User: The target is a CopG family transcriptional regulator from the TACK group.

Target sequence: MSDFKFEVAVEKLDKALPLPRELSEQVKESLGSVSRKILSEMKKEAVQCPVLGRRVPFLQCYACKNFVRRVRGIVYCRGDPLG

Starting nanobody binder, numbered sequentially: QLQLVESGGGLVQAGGSLRLSCTASGSNYNMGWFRQGPGKEREFVAYINSDGDNIYYADSVKGRFTISRDNAKNTLYLQMNSLKSEDTAVYYCAAWDSSVGFLKIVWGKGTRVTVSS

Here is the predicted structure of the unmutated complex.
């Protein structure tokens, strides 16, 4: 059995998508005083999440239990239920 | 656990160049460089995502520094050109690690860069 069920292309955005509040706080804590610039740029990539059925910021996908790897702009996703 | 080891720091004349390396013990991390100068807080230098296709720089280093990575070697680089005394700092490799079920930043121990005039 492979270690993933889905291949999902990363798309670039003109504007940042919001992160879930808990994840946003984790990132801010790790970045300290420089967090706004970096966080804004990290939020300008998205994936169409096959499990949630909607577009989410890549960073949310990166922090998800289903994230296996990203290679050449493709996310390999385990596809397990999230809730 | 993810480990990060920086190398390549040293003493260099103003106007000179230096290349920093950071070897990670694993793959698939978003990574970056930060630095801390004498008496200053740690500041962002550069960021690169896990597959290398998104790159961002602090304004103070744009046009002079280049971040890159070699994912076959799990190694992050910072090419520093046209160095100035204000670039004197301990440079830290950083990675955003999500393997433990939540996102955290892992820091290397740092490598010292001194720019003399």
């Amino acid at each position: 059995m492979s270690d993933f069920k889905f291949e999902v292309a990363v798309e670039k955005l003109d504007k940042a998508l919001p992160l879930p509040r808990e994840l946003s706080e984790q990132v801010k804590e790790s970045l300290g005083s420089v967090s706004r610039k970096i966080l804004s740029e990290m939020k300008k990539e998205a994936v169409q999440c096959p499990v949630l059925g909607r577009r989410v910021p890549f960073l949310q996908c990166y922090a998800c239990k289903n994230f296996v790897r990203r290679v050449r702009g493709i996310v390999y996703c385990r596809g397990d239920p999230l809730g | 656990q993810l480990q990060l080891v920086e190398s390549g720091g040293g003493l260099v004349q103003a106007g000179g160049s230096l290349r920093l390396s950071c070897t990670a013990s694993g793959s698939n991390y978003n990574m970056g460089w930060f630095r801390q100068g004498p008496g200053k807080e740690r500041e962002f230098v550069a960021y690169i995502n896990s597959d290398g296709d998104n790159i961002y720089y602090a304004d103070s280093v744009k046009g002079r520094f280049t971040i890159s990575r070699d994912n076959a070697k799990n190694t992050l680089y910072l090419q520093m050109n046209s160095l100035k005394s204000e670039d004197t700092a301990v440079y830290y490799c950083a990675a955003w690690d999500s393997s433990v079920g939540f996102l955290k930043i892992v820091w290397g121990k740092g490598t010292r860069v001194t720019v003399s005039s």

All structures and binding effects here are computed, not measured.

The first mutant combines N49D and D51M. Binder Asn49 hydrogen-bonds to target Glu45, while binder Asp51 forms a salt bridge with target Arg70, touches Val71 and hydrogen-bonds to the Gly73 backbone. Would these substitutions disrupt binding?

Expert: Yes, predicted binding is severely disrupted, and no reliable pose emerges. The pair probably puts a negative charge beside target Glu45 while removing the one that complements Arg70. The starting design remains the reference, meaning the best design so far.

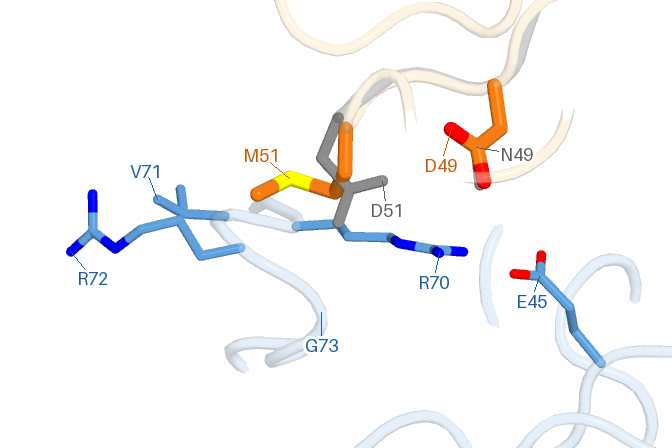
N49D and D51M overlaid on the reference pose, with old side chains gray, new ones orange, and target residues including Glu45 and Arg70 blue. In every panel, a dashed line is a polar contact in that particular model; the discussion ignores those that don't recur across predictions.

User: D51Y alone replaces that same partner of target Arg70. Choose one label: beneficial, detrimental, or neutral.

Expert: Detrimental, by a large predicted margin. The new contacts are uncertain, but tyrosine cannot keep the salt bridge, and its ring may fit poorly against the target's turn at Gly73.

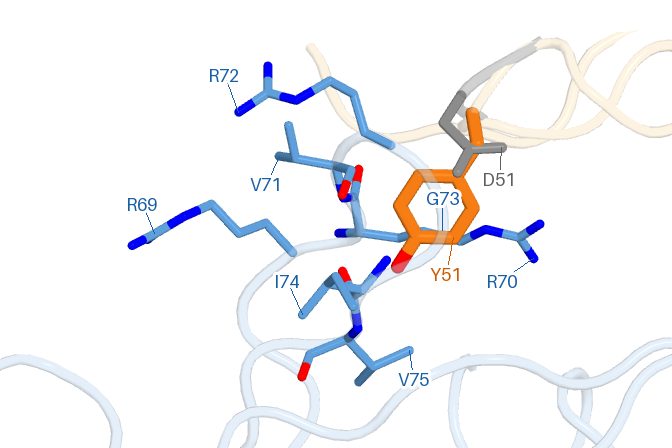
D51Y overlaid on the reference pose beside target Arg69 through Val75.

User: Binder Asn49 bonds to target Glu45, and binder Tyr56 rests on target Glu41 and hydrogen-bonds to its backbone. How should the N49Y, Y56N mutant rank against the reference?

Expert: Far below it in predicted binding, with no dependable placement. A ring at binder position 49 may crowd a polar site, and asparagine at 56 may fall short of target Glu41. Either could account for the loss.

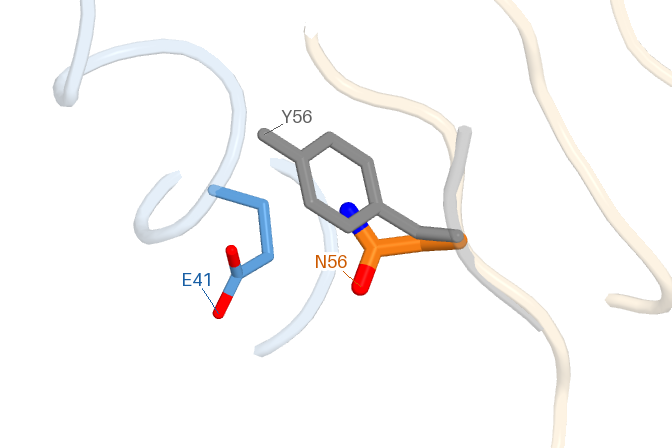
Y56N overlaid on the reference pose beside target Glu41.

User: Binder Ile105 lies against target Ser30 and Leu31. Is my colleague right that I105G binds more poorly than the reference?

Expert: Yes, it is predicted to bind much more poorly, and its position on the target is unresolved. Glycine leaves no side chain to cover this stretch of helix, and may also loosen the binder's loop.

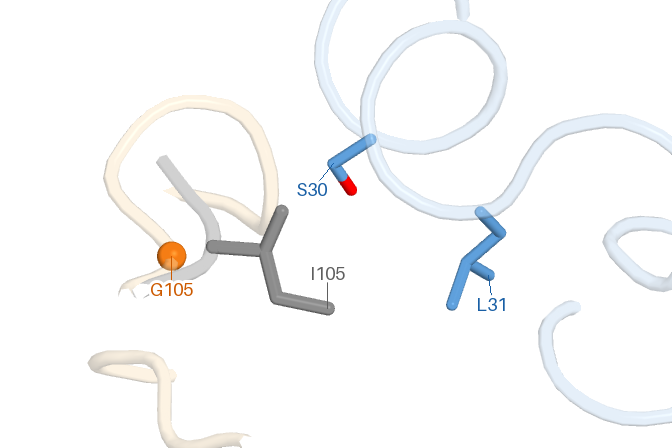
I105G overlaid on the reference pose beside target Ser30 and Leu31.

User: Binder Leu103 nestles among target Val27, Leu59 and Tyr62. Does L103Q bind less or more avidly than the reference?

Expert: Less avidly, according to the prediction, which offers no trustworthy pose. The target patch is largely nonpolar, so a glutamine amide would probably give up water without finding good hydrogen-bond partners in return.

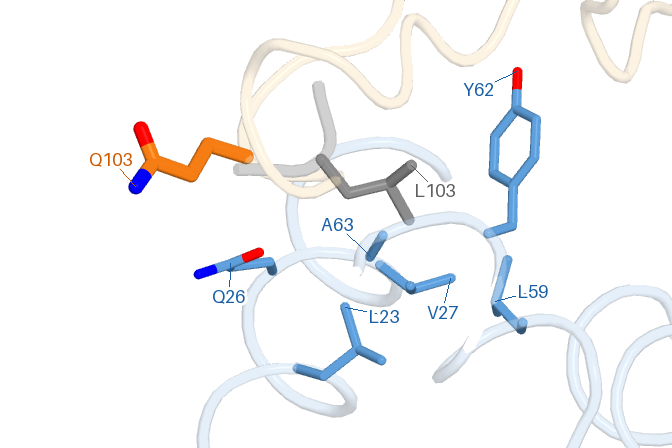
L103Q overlaid on the reference pose among target Val27, Leu59 and Tyr62.

User: Binder Trp96 contacts target Met42, and its backbone hydrogen-bonds to target Tyr62. Would W96Y bind less well than the reference?

Expert: Yes, it is expected to bind far less well. The complex is too uncertain to read contacts from, but keeping an aromatic ring is evidently insufficient. Tyrosine's hydroxyl may be unwelcome in these hydrophobic surroundings.

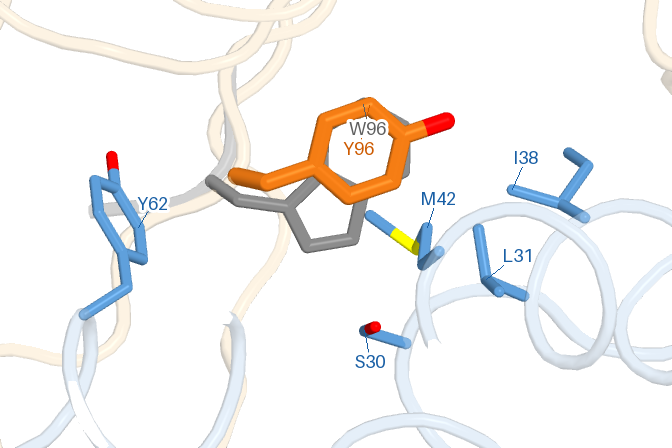
W96Y overlaid on the reference pose near target Leu31, Met42 and Tyr62.

User: Binder Ser98 touches target Tyr62 and hydrogen-bonds to its backbone, while binder Ile105 covers target Ser30 and Leu31. Would S98P with I105Y disrupt binding?

Expert: Yes, computed binding drops sharply, leaving no clear docking arrangement. Proline removes serine's hydroxyl and constrains the loop, and tyrosine may be too bulky against the target helix. Their effects cannot be separated here.

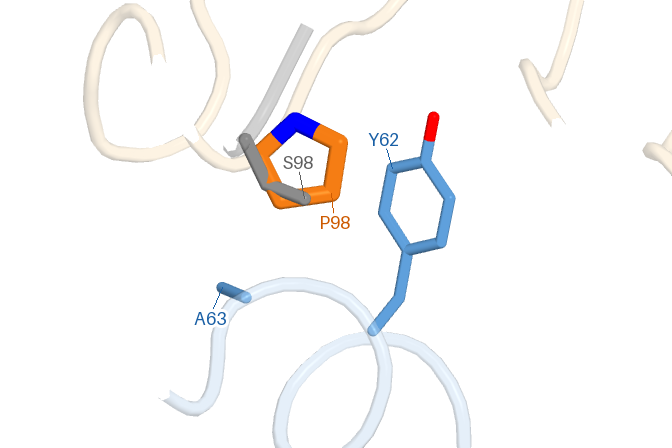
S98P overlaid on the reference pose beside target Tyr62 and Ala63.

User: W96N replaces the binder tryptophan that lies against target Met42. Is it beneficial, detrimental, or neutral?

Expert: Strongly detrimental in the prediction, with no settled binding geometry. Asparagine is small and polar, so it probably cannot supply the hydrophobic contact. A dislike of polar groups here would also fit the tyrosine result.

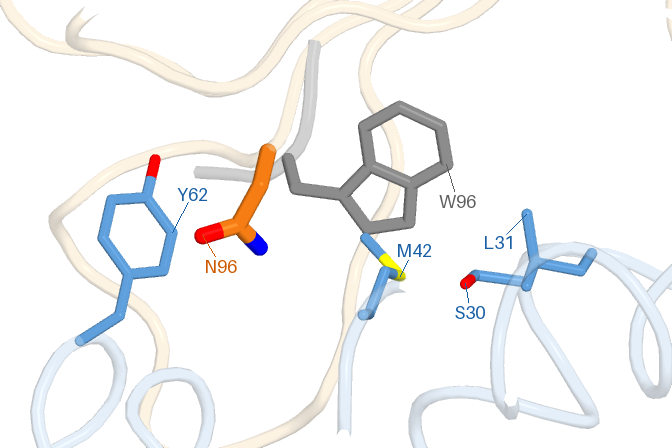
W96N overlaid on the reference pose near target Met42 and Tyr62.

User: Binder Asp53 forms a salt bridge with target Arg70 but sits near the like-charged Glu45. Binder Ile105 meets target Ser30 and Leu31. Where does D53S with I105Y rank?

Expert: Far below the reference in modelled binding, without a credible pose. Serine would relieve the repulsion but sacrifice the salt bridge. Both mutants containing I105Y fare badly, which casts suspicion on that substitution, although neither isolates it.

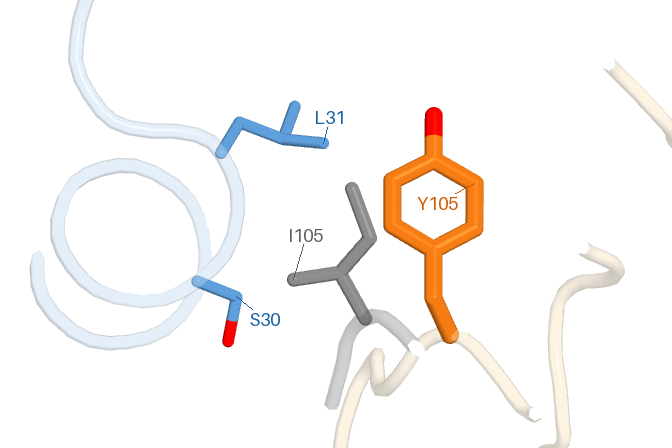
I105Y beside target Ser30 and Leu31.

User: Binder Asn54 hydrogen-bonds to target Lys12 and Glu45, and binder Trp96 contacts target Met42 and Tyr62. My colleague thinks N54S with W96L binds more poorly than the reference. Is that true?

Expert: No, it is predicted to bind much more strongly and becomes the reference, carrying both substitutions forward. Binder Ser54 keeps both hydrogen bonds. Binder Leu96 sits against target Leu59 and Tyr62 instead of Met42, retaining the backbone bond to Tyr62.

Elsewhere, binder Phe34, Asn49 and Val100 gain contacts with target Leu31, Arg70 and Lys65, respectively, while binder Tyr56 loses its hydrogen bond. A compact, wholly nonpolar leucine may let the surfaces settle together better than tryptophan, tyrosine or asparagine does, but neither substitution can be credited alone.

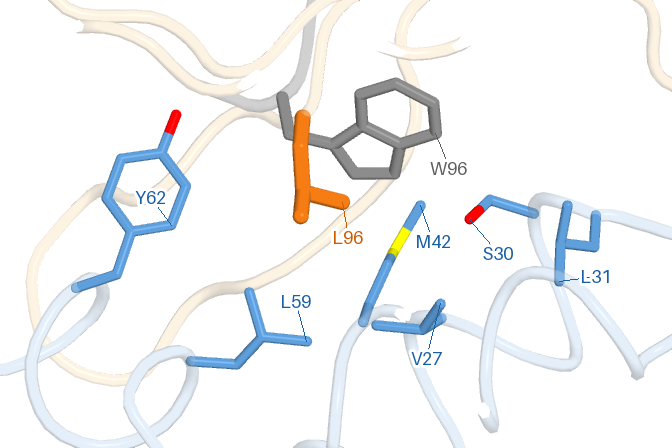
W96L among target Leu31, Met42, Leu59 and Tyr62.

User: Binder Asn30 touches target Tyr62 and bonds to it through the binder backbone. Binder Gly101 shares a backbone hydrogen bond with target Ala63. Does N30Q with G101S bind less or more avidly than the new reference?

Expert: Less avidly, as modelled, although both positions keep those contacts. Binder Phe34 loses target Leu31, and binder Leu103 loses a backbone bond to target Val27 while gaining contact with Ala63. Target Gln26 now meets binder Phe102 instead of Lys104. The loop may shift unfavorably, though the cause is unclear.

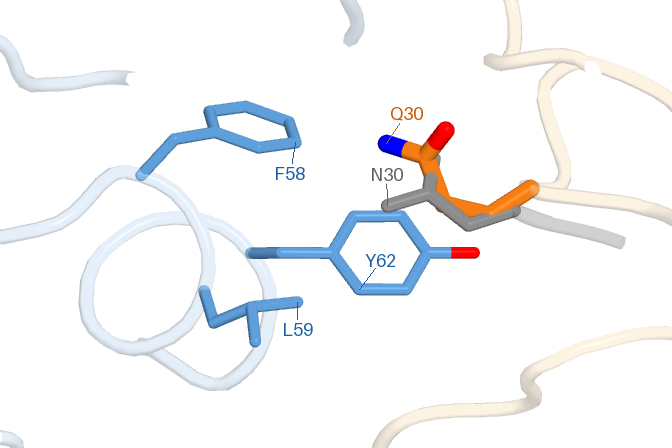
N30Q near target Phe58, Leu59 and Tyr62.

User: Binder Asp51 and Asp53 both pair with target Arg70 and bond to the Gly73 backbone, and Asp51 also bonds to the backbone of target Arg72. Would D51G with D53E bind less well than the reference?

Expert: Yes, far less well by prediction. Binder Glu53 keeps the salt bridge and hydrogen bond and reaches target Arg72, but binder Gly51 only grazes target Arg70. Other losses include the bond from binder Asn49 to target Glu45. Removing binder Asp51 is the likelier cause, consistent with D51Y.

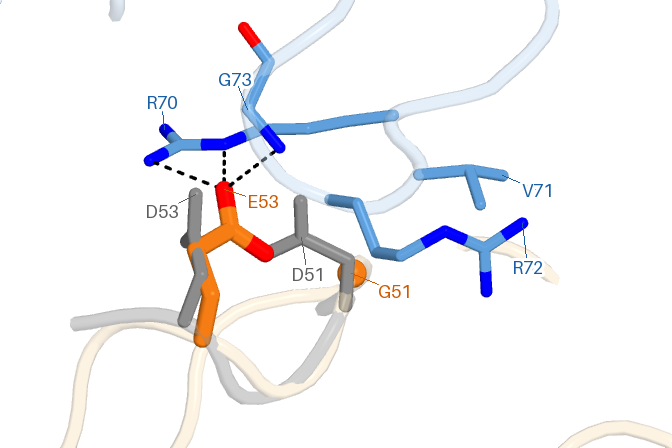
D51G and D53E beside target Arg70 through Gly73.

User: Binder Phe102 makes only glancing contact with target Leu23, Gln26 and Ala63. Would F102R disrupt binding?

Expert: No, it enhances predicted binding and joins N54S and W96L in the reference. Binder Arg102 brushes the same residues just as lightly, while binder Leu103, Lys104 and Trp107 each lose an interaction, so the contacts do not explain the gain. A flexible, charged side chain may simply suit a position with so little packing.

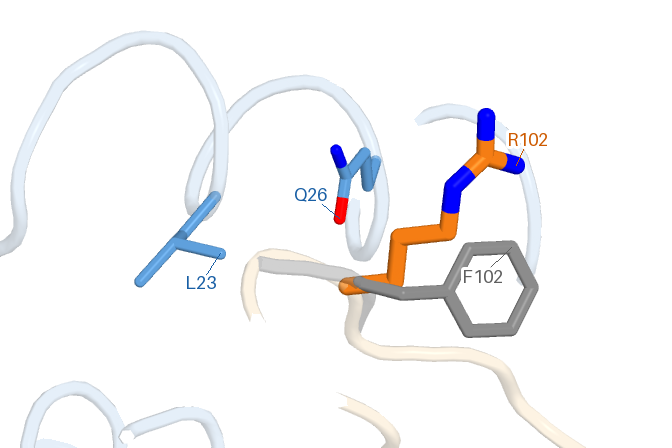
F102R near target Leu23 and Gln26.

User: R102W replaces that arginine, which skims target Leu23, Gln26 and Ala63. Which label applies: beneficial, detrimental, or neutral?

Expert: Detrimental, with a large computed loss, so arginine stays. Binder Trp102 does lie against target Gln26, showing that an added contact need not help. With phenylalanine also ranking below arginine, this position seems to disfavor bulky aromatic rings.

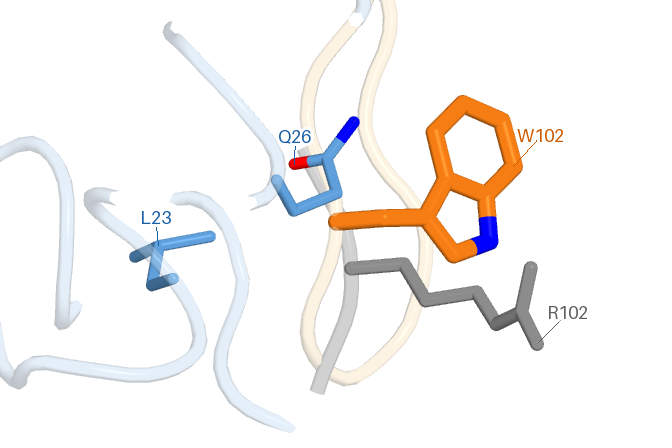
R102W near target Leu23 and Gln26.

User: Binder Asp97 hardly reaches target Tyr62, while the backbone of binder Gly101 hydrogen-bonds to target Gln26 and Ala63. How should D97P with G101F rank?

Expert: Far below the reference in predicted binding, and the binder cannot be placed with confidence. Proline could distort the loop, while phenylalanine could obstruct the close backbone approach that glycine allows.

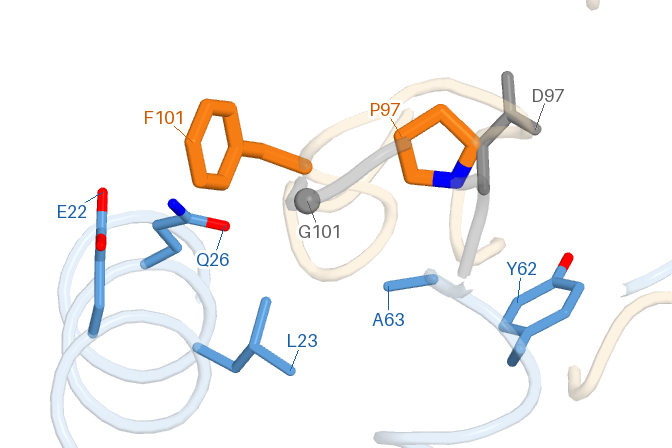
D97P and G101F overlaid on the reference pose near target Gln26, Tyr62 and Ala63.

User: Binder Asn28 lightly brushes target Arg70 and Val71. Binder Asp51 holds target Arg70 and the backbone of Arg72 and Gly73. Does N28V with D51P bind more poorly than the reference, as my colleague thinks?

Expert: Yes, predicted binding is far weaker, with no reliable pose. Proline offers neither aspartate's charge nor its side-chain hydrogen bonds, which probably explains the loss, though N28V may contribute.

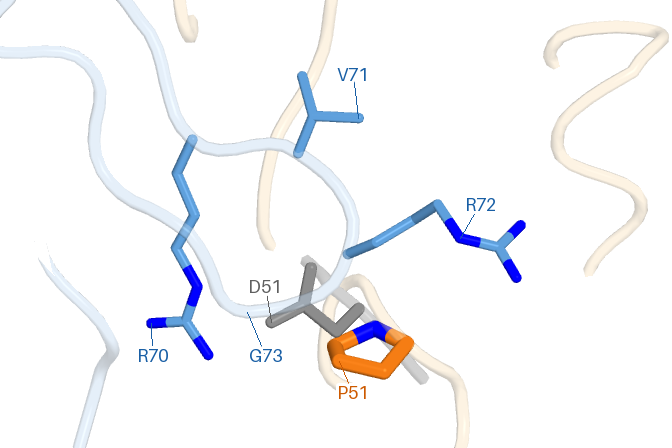
D51P beside target Arg70 through Gly73.

User: Which design is best overall, and what does this target want from a binder?

Expert: The best carries N54S, W96L and F102R, and is predicted to bind far better than the start.

Its sequence is: QLQLVESGGGLVQAGGSLRLSCTASGSNYNMGWFRQGPGKEREFVAYINSDGDSIYYADSVKGRFTISRDNAKNTLYLQMNSLKSEDTAVYYCAALDSSVGRLKIVWGKGTRVTVSS

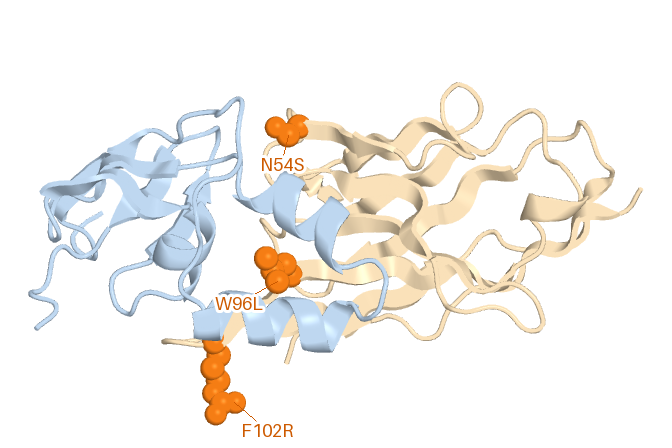
The final complex, with the target pale blue, the binder pale orange and side chains that differ from the start as orange spheres.

The predictions favor nonpolar side chains against the target's helices. Binder Leu96 and Leu103 share target Tyr62 and reach Leu59 and Val27, respectively, while binder Ile105 covers target Ser30 and Leu31. Binder Phe34, Phe44, Tyr47 and Tyr56 extend the surface over target Val34, Ile38, Met42 and Glu41, although the first three are never varied.

Beside this lies a polar patch that appears to want short, hydrogen-bonding side chains. Binder Asp51 has the strongest support, pairing with target Arg70 and the nearby backbone, while binder Asn49 and Ser54 bond to target Glu45 and Lys12. In the binder's long loop, the predictions favor arginine over aromatic rings at 102 and, on evidence from paired substitutions only, keeping Ser98 and Gly101.

They argue against replacing binder Asp51, putting polar side chains at 96 or 103, or stripping the side chain from 105. Tyrosine at 105 and prolines in the binding loops also look unfavorable, though neither is tested alone.